# Mutating an antibody Fv against a putative pterin-4-alpha-carbinolamine dehydratase

Our target is a putative pterin-4-alpha-carbinolamine dehydratase from Koribacter versatilis.

Target sequence: MSKTLTDPELQTALGSLHGWAKNGIAIERKYEFKDFLEAMKFVNKVADAAEAAGHHPDIQIVYSRVTLQLTSHDSGGVTHRDIKMAGRLNEIHP

Starting heavy (HC) and light (LC) chains, each numbered sequentially: VH: QVQLVQSGAEVKKPGASVKVSCKASGYTSAVNEVNWVRQATGQGLEWMGWIFPNFPLTGYAQKFQGRVTMTRNTSISTAYMELSSLRSEDTAVYYCARERDGDLGYQLAYWGQGTTVTVSS VL: QSVLTQPPSVSAAPGQKVTISCSGSSSNIGRGYVSWYQQLPGTAPKLLIYDNNKRPSGIPDRFSGSKSGTSATLGITGLQTGDEADYYCGTYDKSTDEPGVFGGGTKLTVL

In silico complex, binder last:
């Protein structure tokens, strides 16, 4: 089971993760797109990254809005794997 | 082409410290950790720890906890591994290694040339 | 003492086929991707197989990988003398949170 970040570790990591914030046992970023089609294009890129990593965010889609949440369910909180994924997702969509 | 270039060989006495550098070039992704792996003569590969190049996070193997420190200098794309309180059993080749750009699977595609550290009286 | 178990050695004649096993557990191979590394004498390890069964560019298709349950297998067909090397499996171990868990290595001799 992966080690969860302490609150100080998480806050420091979030300082380098544009758009991501703590939400309970997860980190979260919300996205706004021009329309549903653009939102779905982004979601498909997220799906590709998640499959490659074997690590999947929770994905919520409401029309042109997307909310991603990252947590390590087996560990009950945010781990370095979540931080790594969040950083990769920021490279996909700055 | 991605390259990892390590500092040169070191000879140390027991009780000293060693700091090995690993300079990366040819990368576009900032999320992949630099991993440190060592190998004593005739032995297998032993993972020591990882450091993110752009996040202030490290993870160390338990057997090295307290003796290893990994740092980085992002402006020159260089990671460092420092091992303190050296013993003769720390004599090994030390490698840095990392994943392909953007890969999230901890599969070490790129390896430095290795740095031989000899600990002798 | 490795949590991933490999046979210490295997051998076969040029042109033949060998397989190298890697046995783990539900905390590593059973839930993670398996990689394989080739280490030629005097050189750094080289990634041979990733994501259980995929080859990096430049690795010929006579090298193959598979995974079943908590075990993985590297297959090498058409053996060449240049294939003499040490071979390591690697994976993530969730129980120890170690991304670079390696097997003990297998020495391949081509006779």

Every structure and binding effect we discuss is computed rather than measured.

## LC P99F

We begin in CDR-L3, where LC Pro99 has no steady target contact. Note that P99F improves predicted affinity. The new ring rests against target His80, probably adding packing that proline cannot reach. We carry it forward.

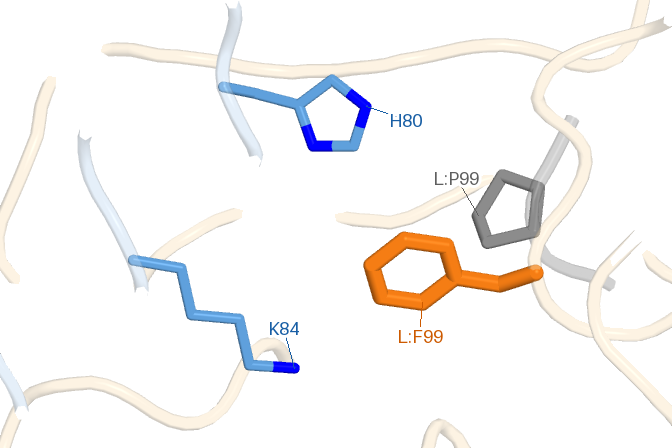
LC P99F near target His80 and Lys84, with the old side chain gray, the new one orange and target residues blue. The close-ups each come from a single predicted structure, whose polar contacts are dashed; the discussion ignores those that don't recur across predictions.

## HC A30T, V34I and L104F

HC Ala30 makes a backbone hydrogen bond to target Glu91, HC Val34 has no steady contact, and HC Leu104 lies against target Ala49, Ala53, Lys84, Met85 and Arg88. With these mutations, the modelled complex seems about as tightly bound as the best design so far. HC Thr30 keeps the bond, HC Ile34 stays off the target, and HC Phe104 covers much the same patch. We keep none.

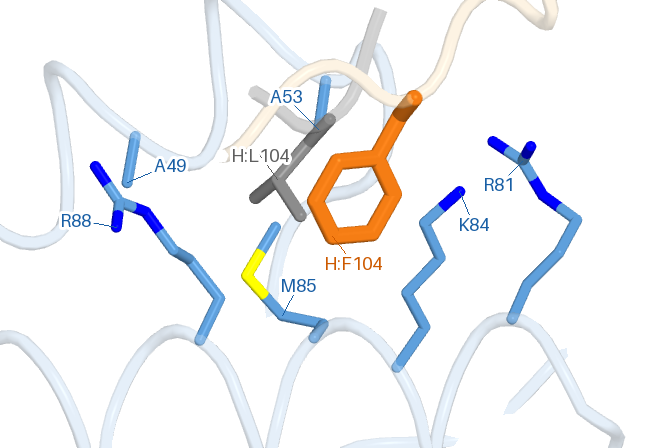
HC L104F among target Ala53, Lys84, Met85 and Arg88.

## HC L104F

Now we isolate the change to HC Leu104, on that same patch. In silico, this variant's affinity declines relative to the best design so far. The ring keeps target Ala53, Lys84 and Met85 but loses Ala49 and Arg88, suggesting a poorer fit in this setting. Leucine stays.

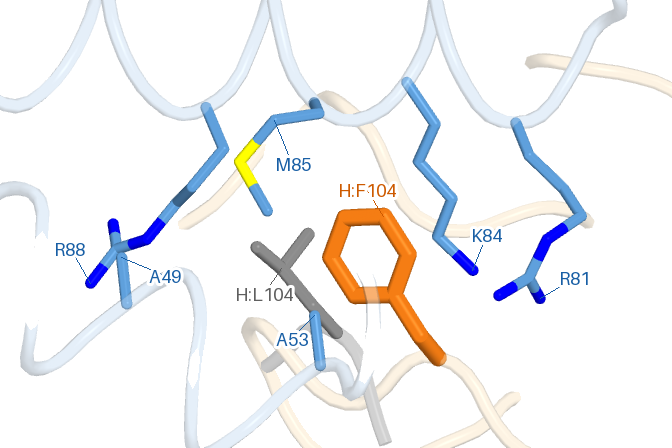
HC L104F beside target Ala49, Ala53, Met85 and Arg88.

## HC A30T

What about changing only HC Ala30, the backbone partner of target Glu91? Following A30T, we expect binding about as tight as before. Threonine only grazes Glu91 while HC Val31 gains contact with it, perhaps compensating. We keep alanine.

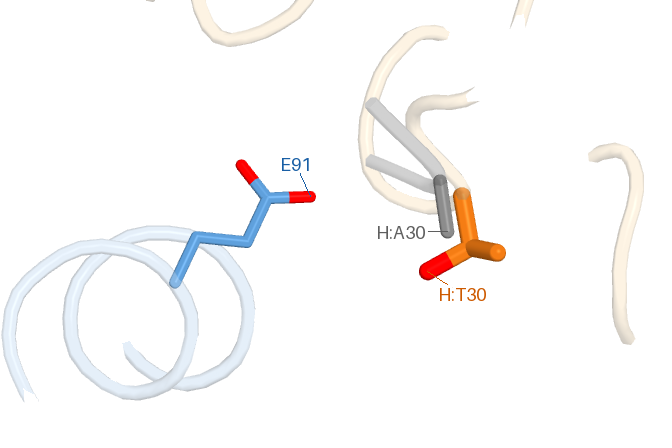
HC A30T beside target Glu91.

## HC P56G, L104F and G105R

HC Pro56 touches target Thr12, HC Leu104 covers its patch around target Met85, and HC Gly105 brushes target Ala52. Note that this trio slightly improves predicted affinity.

HC Gly56 loses steady contact, HC Phe104 meets target Ala53, Lys84 and Met85, and HC Arg105 hydrogen-bonds to the backbone of target Glu51. Since L104F alone was unfavorable, arginine's reach or glycine's flexibility may help, but we cannot separate them. All three go forward.

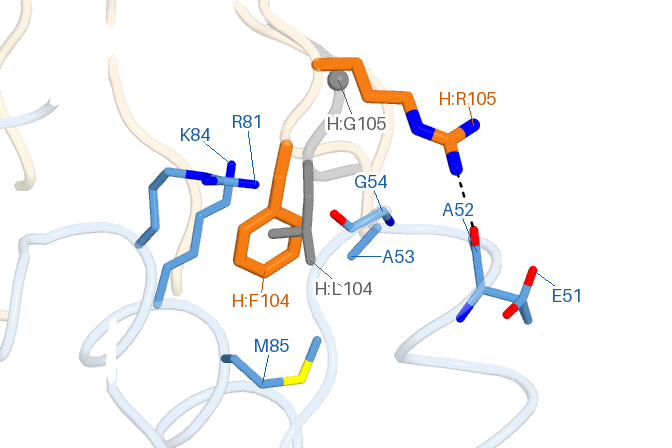
HC L104F and G105R near target Glu51, Ala52, Ala53 and Met85, with the old binder laid onto the new pose.

## HC V34I

HC Val34 still has no steady partner on the target. With V34I, the modelled complex seems just as tightly bound. Isoleucine finds no partner either, so its extra carbon probably matters little. We keep valine.

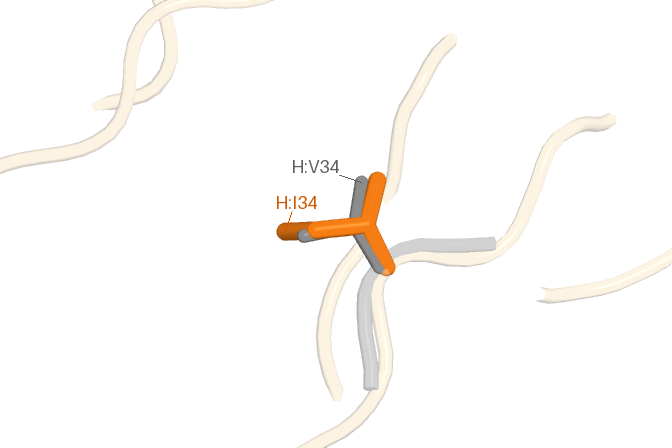
HC V34I, with no target residue close enough to draw.

## HC F104I

We return to HC Phe104, against target Ala53, Lys84 and Met85. In silico, the F104I variant's affinity falls below the best design so far. Isoleucine touches target Ala49, Ala52, Ala53 and Arg88 but leaves Lys84 and Met85, which both leucine and phenylalanine reach. Shape apparently matters as well as hydrophobicity, and phenylalanine stays.

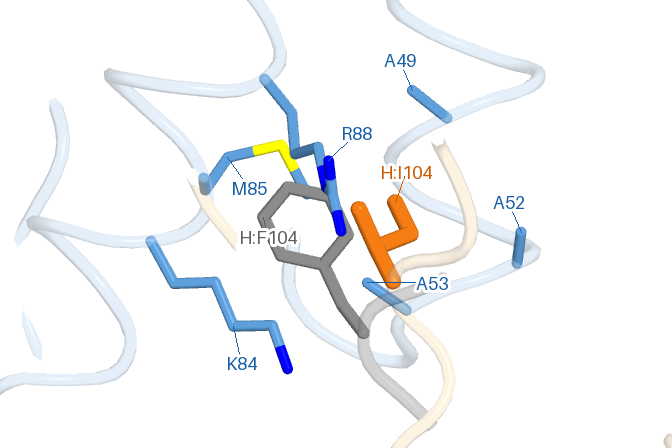
HC F104I near target Ala53, Lys84, Met85 and Arg88, with the old binder laid onto the new pose.

## LC D97P

LC Asp97 only skims target Met1, Ser2 and Lys3. Following D97P, the binder is predicted to hold less tightly. Proline does settle against Met1 and Ser2, with a backbone hydrogen bond to Ser2. However, LC Lys94 loses its backbone bond to Met1, and HC Arg105 its bond to target Glu51. A stiffer loop may be shifting the pose, and we keep aspartate.

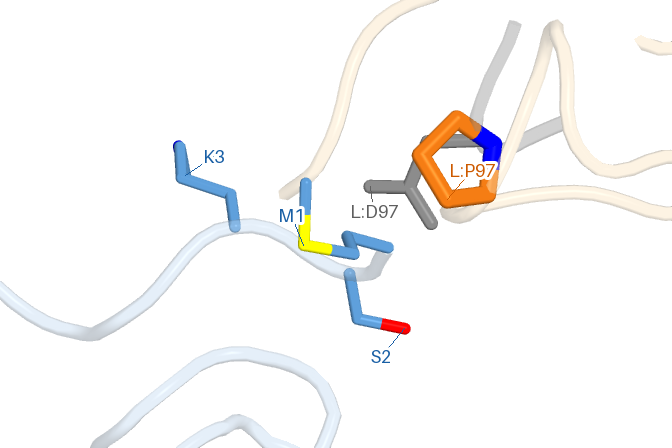
LC D97P beside target Met1, Ser2 and Lys3.

## HC F52T

In CDR-H2, HC Phe52 leans on target Ile83 and Lys84. Note that F52T leaves predicted affinity about where it is. Threonine makes no steady contact, so either the ring contributes little or new packing by HC Phe104 and Arg105 compensates. We do not adopt it.

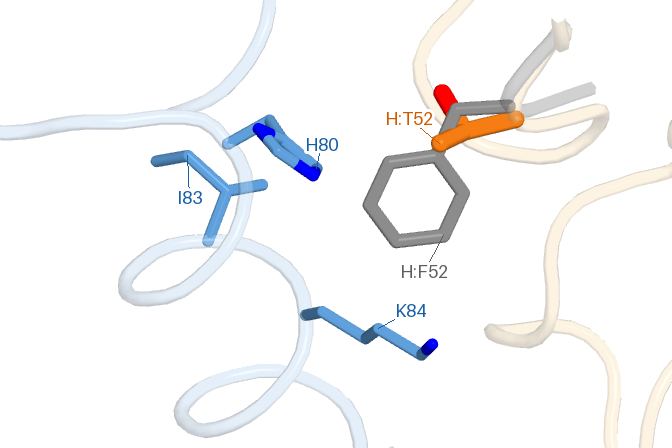
HC F52T near target His80, Ile83 and Lys84.

## HC F52Y

Now we give that ring, still on target Ile83 and Lys84, a hydroxyl. With F52Y, the modelled complex seems more tightly bound. Tyrosine lies against target His80 and Lys84 and hydrogen-bonds to His80, which also gains a bond from LC Asp97. Histidine offers both a flat face and polar nitrogens, which may be why tyrosine suits it. We carry this forward.

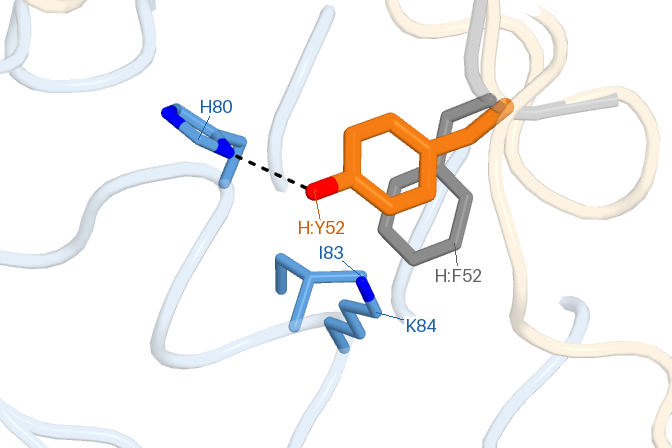
HC F52Y near target His80, Ile83 and Lys84.

## HC A30T, Y52F and P53I

HC Ala30 bonds to target Glu91 and HC Tyr52 to target His80, while HC Pro53 has no steady contact. In silico, this variant's affinity declines. HC Phe52 keeps the packing, but His80 loses its bonds to this position and to LC Asp97. HC Thr30 scarcely reaches Glu91, and HC Ile53 stays clear of the target. The missing hydroxyl is a plausible cause, though losing proline may also matter. We keep none.

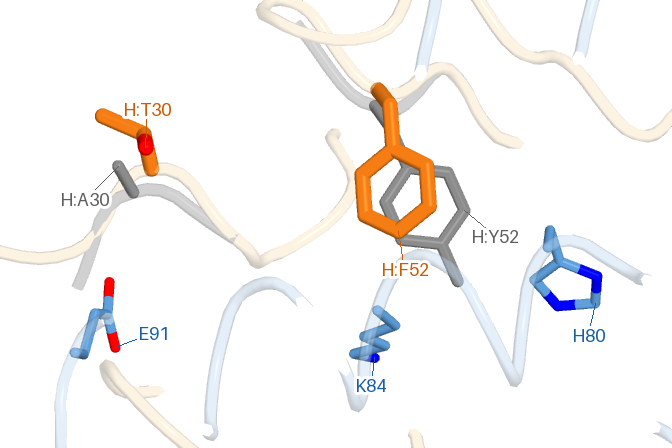
HC Y52F and A30T with target His80, Lys84 and Glu91.

## HC A30T in the Tyr52 background

We again change only HC Ala30, bonded to target Glu91. Following A30T, we expect binding on par with the best design so far. The bond survives, presumably because a backbone interaction asks little of the side chain. Alanine stays.

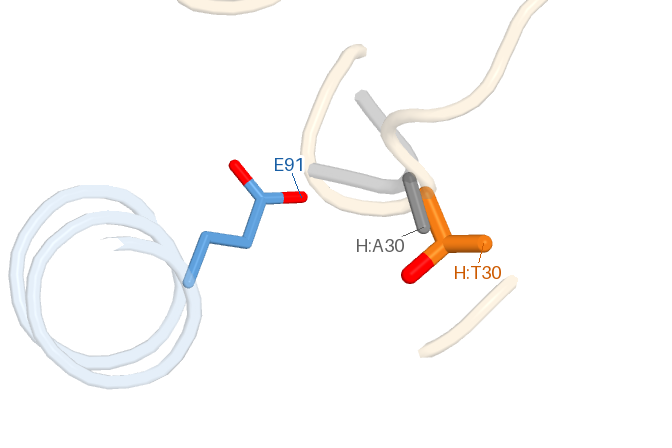
HC A30T next to target Glu91.

## HC Y52L, D103S and F104E

HC Tyr52 bonds to target His80, HC Asp103 grazes target Lys84, and HC Phe104 now covers target Ala53, Lys84, Met85 and Arg88. Note that this combination weakens predicted affinity.

HC Glu104 forms salt bridges with Lys84 and Arg88 but leaves Met85. HC Leu52 packs without a hydrogen bond, and HC Ser103 makes only glancing contacts. The new charge pairs apparently cannot repay the combined losses, so we set the variant aside.

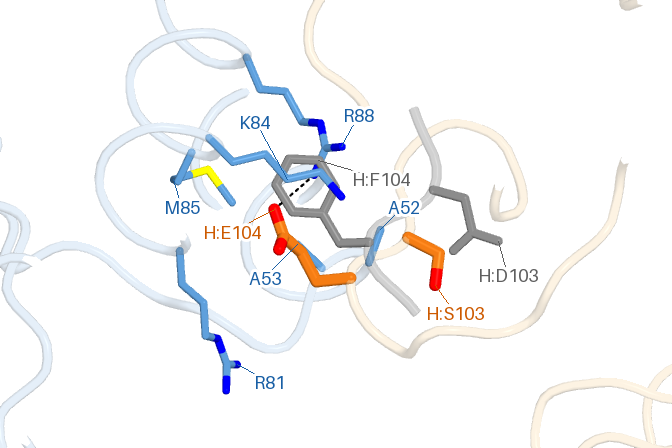
HC F104E and D103S near target Ala53, Lys84, Met85 and Arg88.

## HC A30Y, N32Q and F104L

HC Ala30 bonds to target Glu91, HC Asn32 brushes target Lys84, and HC Phe104 occupies its usual patch. With these mutations, the modelled complex seems far more loosely bound.

Locally, little explains it: HC Tyr30 keeps the bond and adds packing, HC Gln32 still brushes Lys84, and HC Leu104 retains the same partners. Elsewhere, HC Tyr52 and Leu57 both lose target His80, which may be the cost. We cannot blame one mutation, and we keep none.

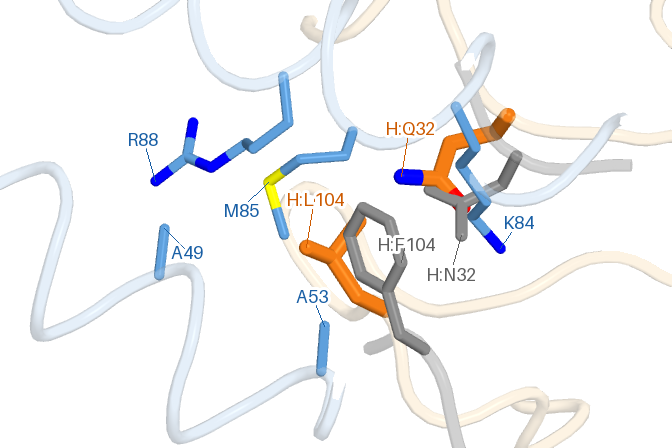
HC F104L and N32Q near target Ala53, Lys84, Met85 and Arg88.

## HC L57K and Y106Q with LC K94I

HC Leu57 nestles against target Leu5, Glu9, His80 and Ile83, while HC Tyr106 skims target His80, Arg81 and Lys84. LC Lys94 makes a backbone bond with target Met1 and a salt bridge with target Asp74. Following these mutations, the binder is predicted to hold far less tightly.

No reliable pose emerges, so we cannot describe new contacts. Putting charge into a largely nonpolar site and removing a salt bridge are both suspects. We discard the variant.

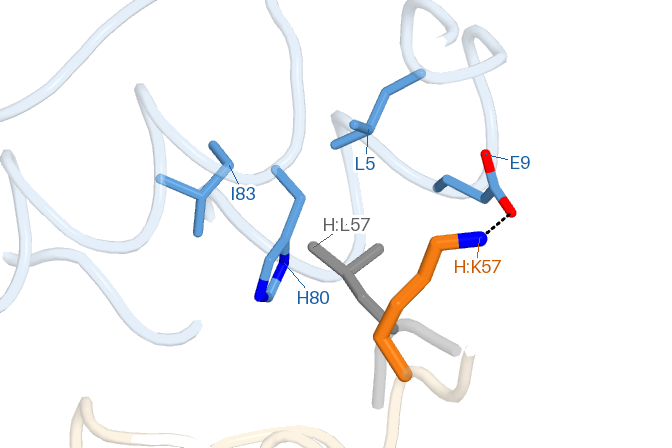
HC L57K with target Leu5, Glu9, His80 and Ile83.

## HC E99W

HC Glu99 forms a salt bridge with target Lys84. Note that E99W weakens predicted affinity. Tryptophan hardly touches the lysine, and the lost charge pairing is the likely reason. Glutamate stays.

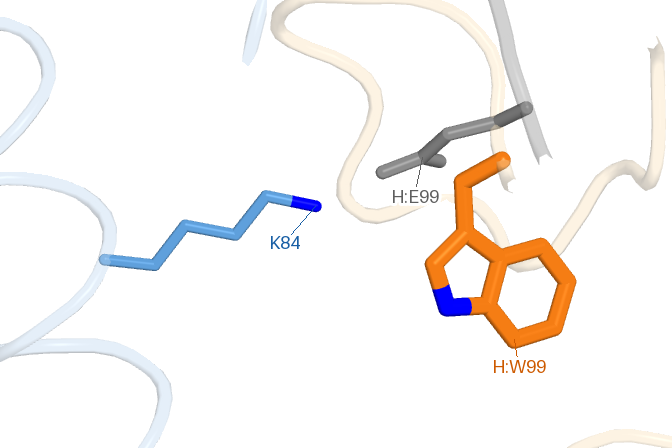
HC E99W beside target Lys84.

## LC P99F with HC F52Y, P56G, L104F and G105R

These mutations make up our best design overall. Its predicted binding is far better than that of the starting design, and its interface is modelled with confidence.

Final sequences: VH: QVQLVQSGAEVKKPGASVKVSCKASGYTSAVNEVNWVRQATGQGLEWMGWIYPNFGLTGYAQKFQGRVTMTRNTSISTAYMELSSLRSEDTAVYYCARERDGDFRYQLAYWGQGTTVTVSS VL: QSVLTQPPSVSAAPGQKVTISCSGSSSNIGRGYVSWYQQLPGTAPKLLIYDNNKRPSGIPDRFSGSKSGTSATLGITGLQTGDEADYYCGTYDKSTDEFGVFGGGTKLTVL

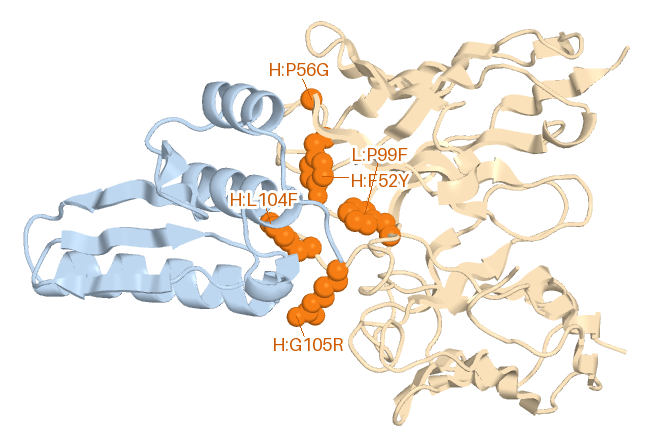
The whole final complex, with the target pale blue, the binder pale orange and side chains that differ from the start as orange spheres.

So what does this target want? The predictions favor surrounding target His80 with rings, at HC Trp50, HC Tyr52 and LC Phe99, with the tyrosine also supplying a hydrogen bond. They favor acidic partners for target Lys84, here HC Glu33 and Glu99. At HC 104, they favor a hydrophobic side chain that reaches Lys84 and Met85 of the target: leucine initially, or phenylalanine alongside HC Gly56 and Arg105.

The favored design also keeps nonpolar HC Phe55 and Leu57 around target Ile83, and LC Lys94 opposite target Asp74, though none is tested alone. Conservative changes at HC 30 and 34 offer no predicted gain. The predictions steer us away from isoleucine at HC 104, proline at LC 97, tryptophan at HC 99, and combinations that cost target His80 its partners.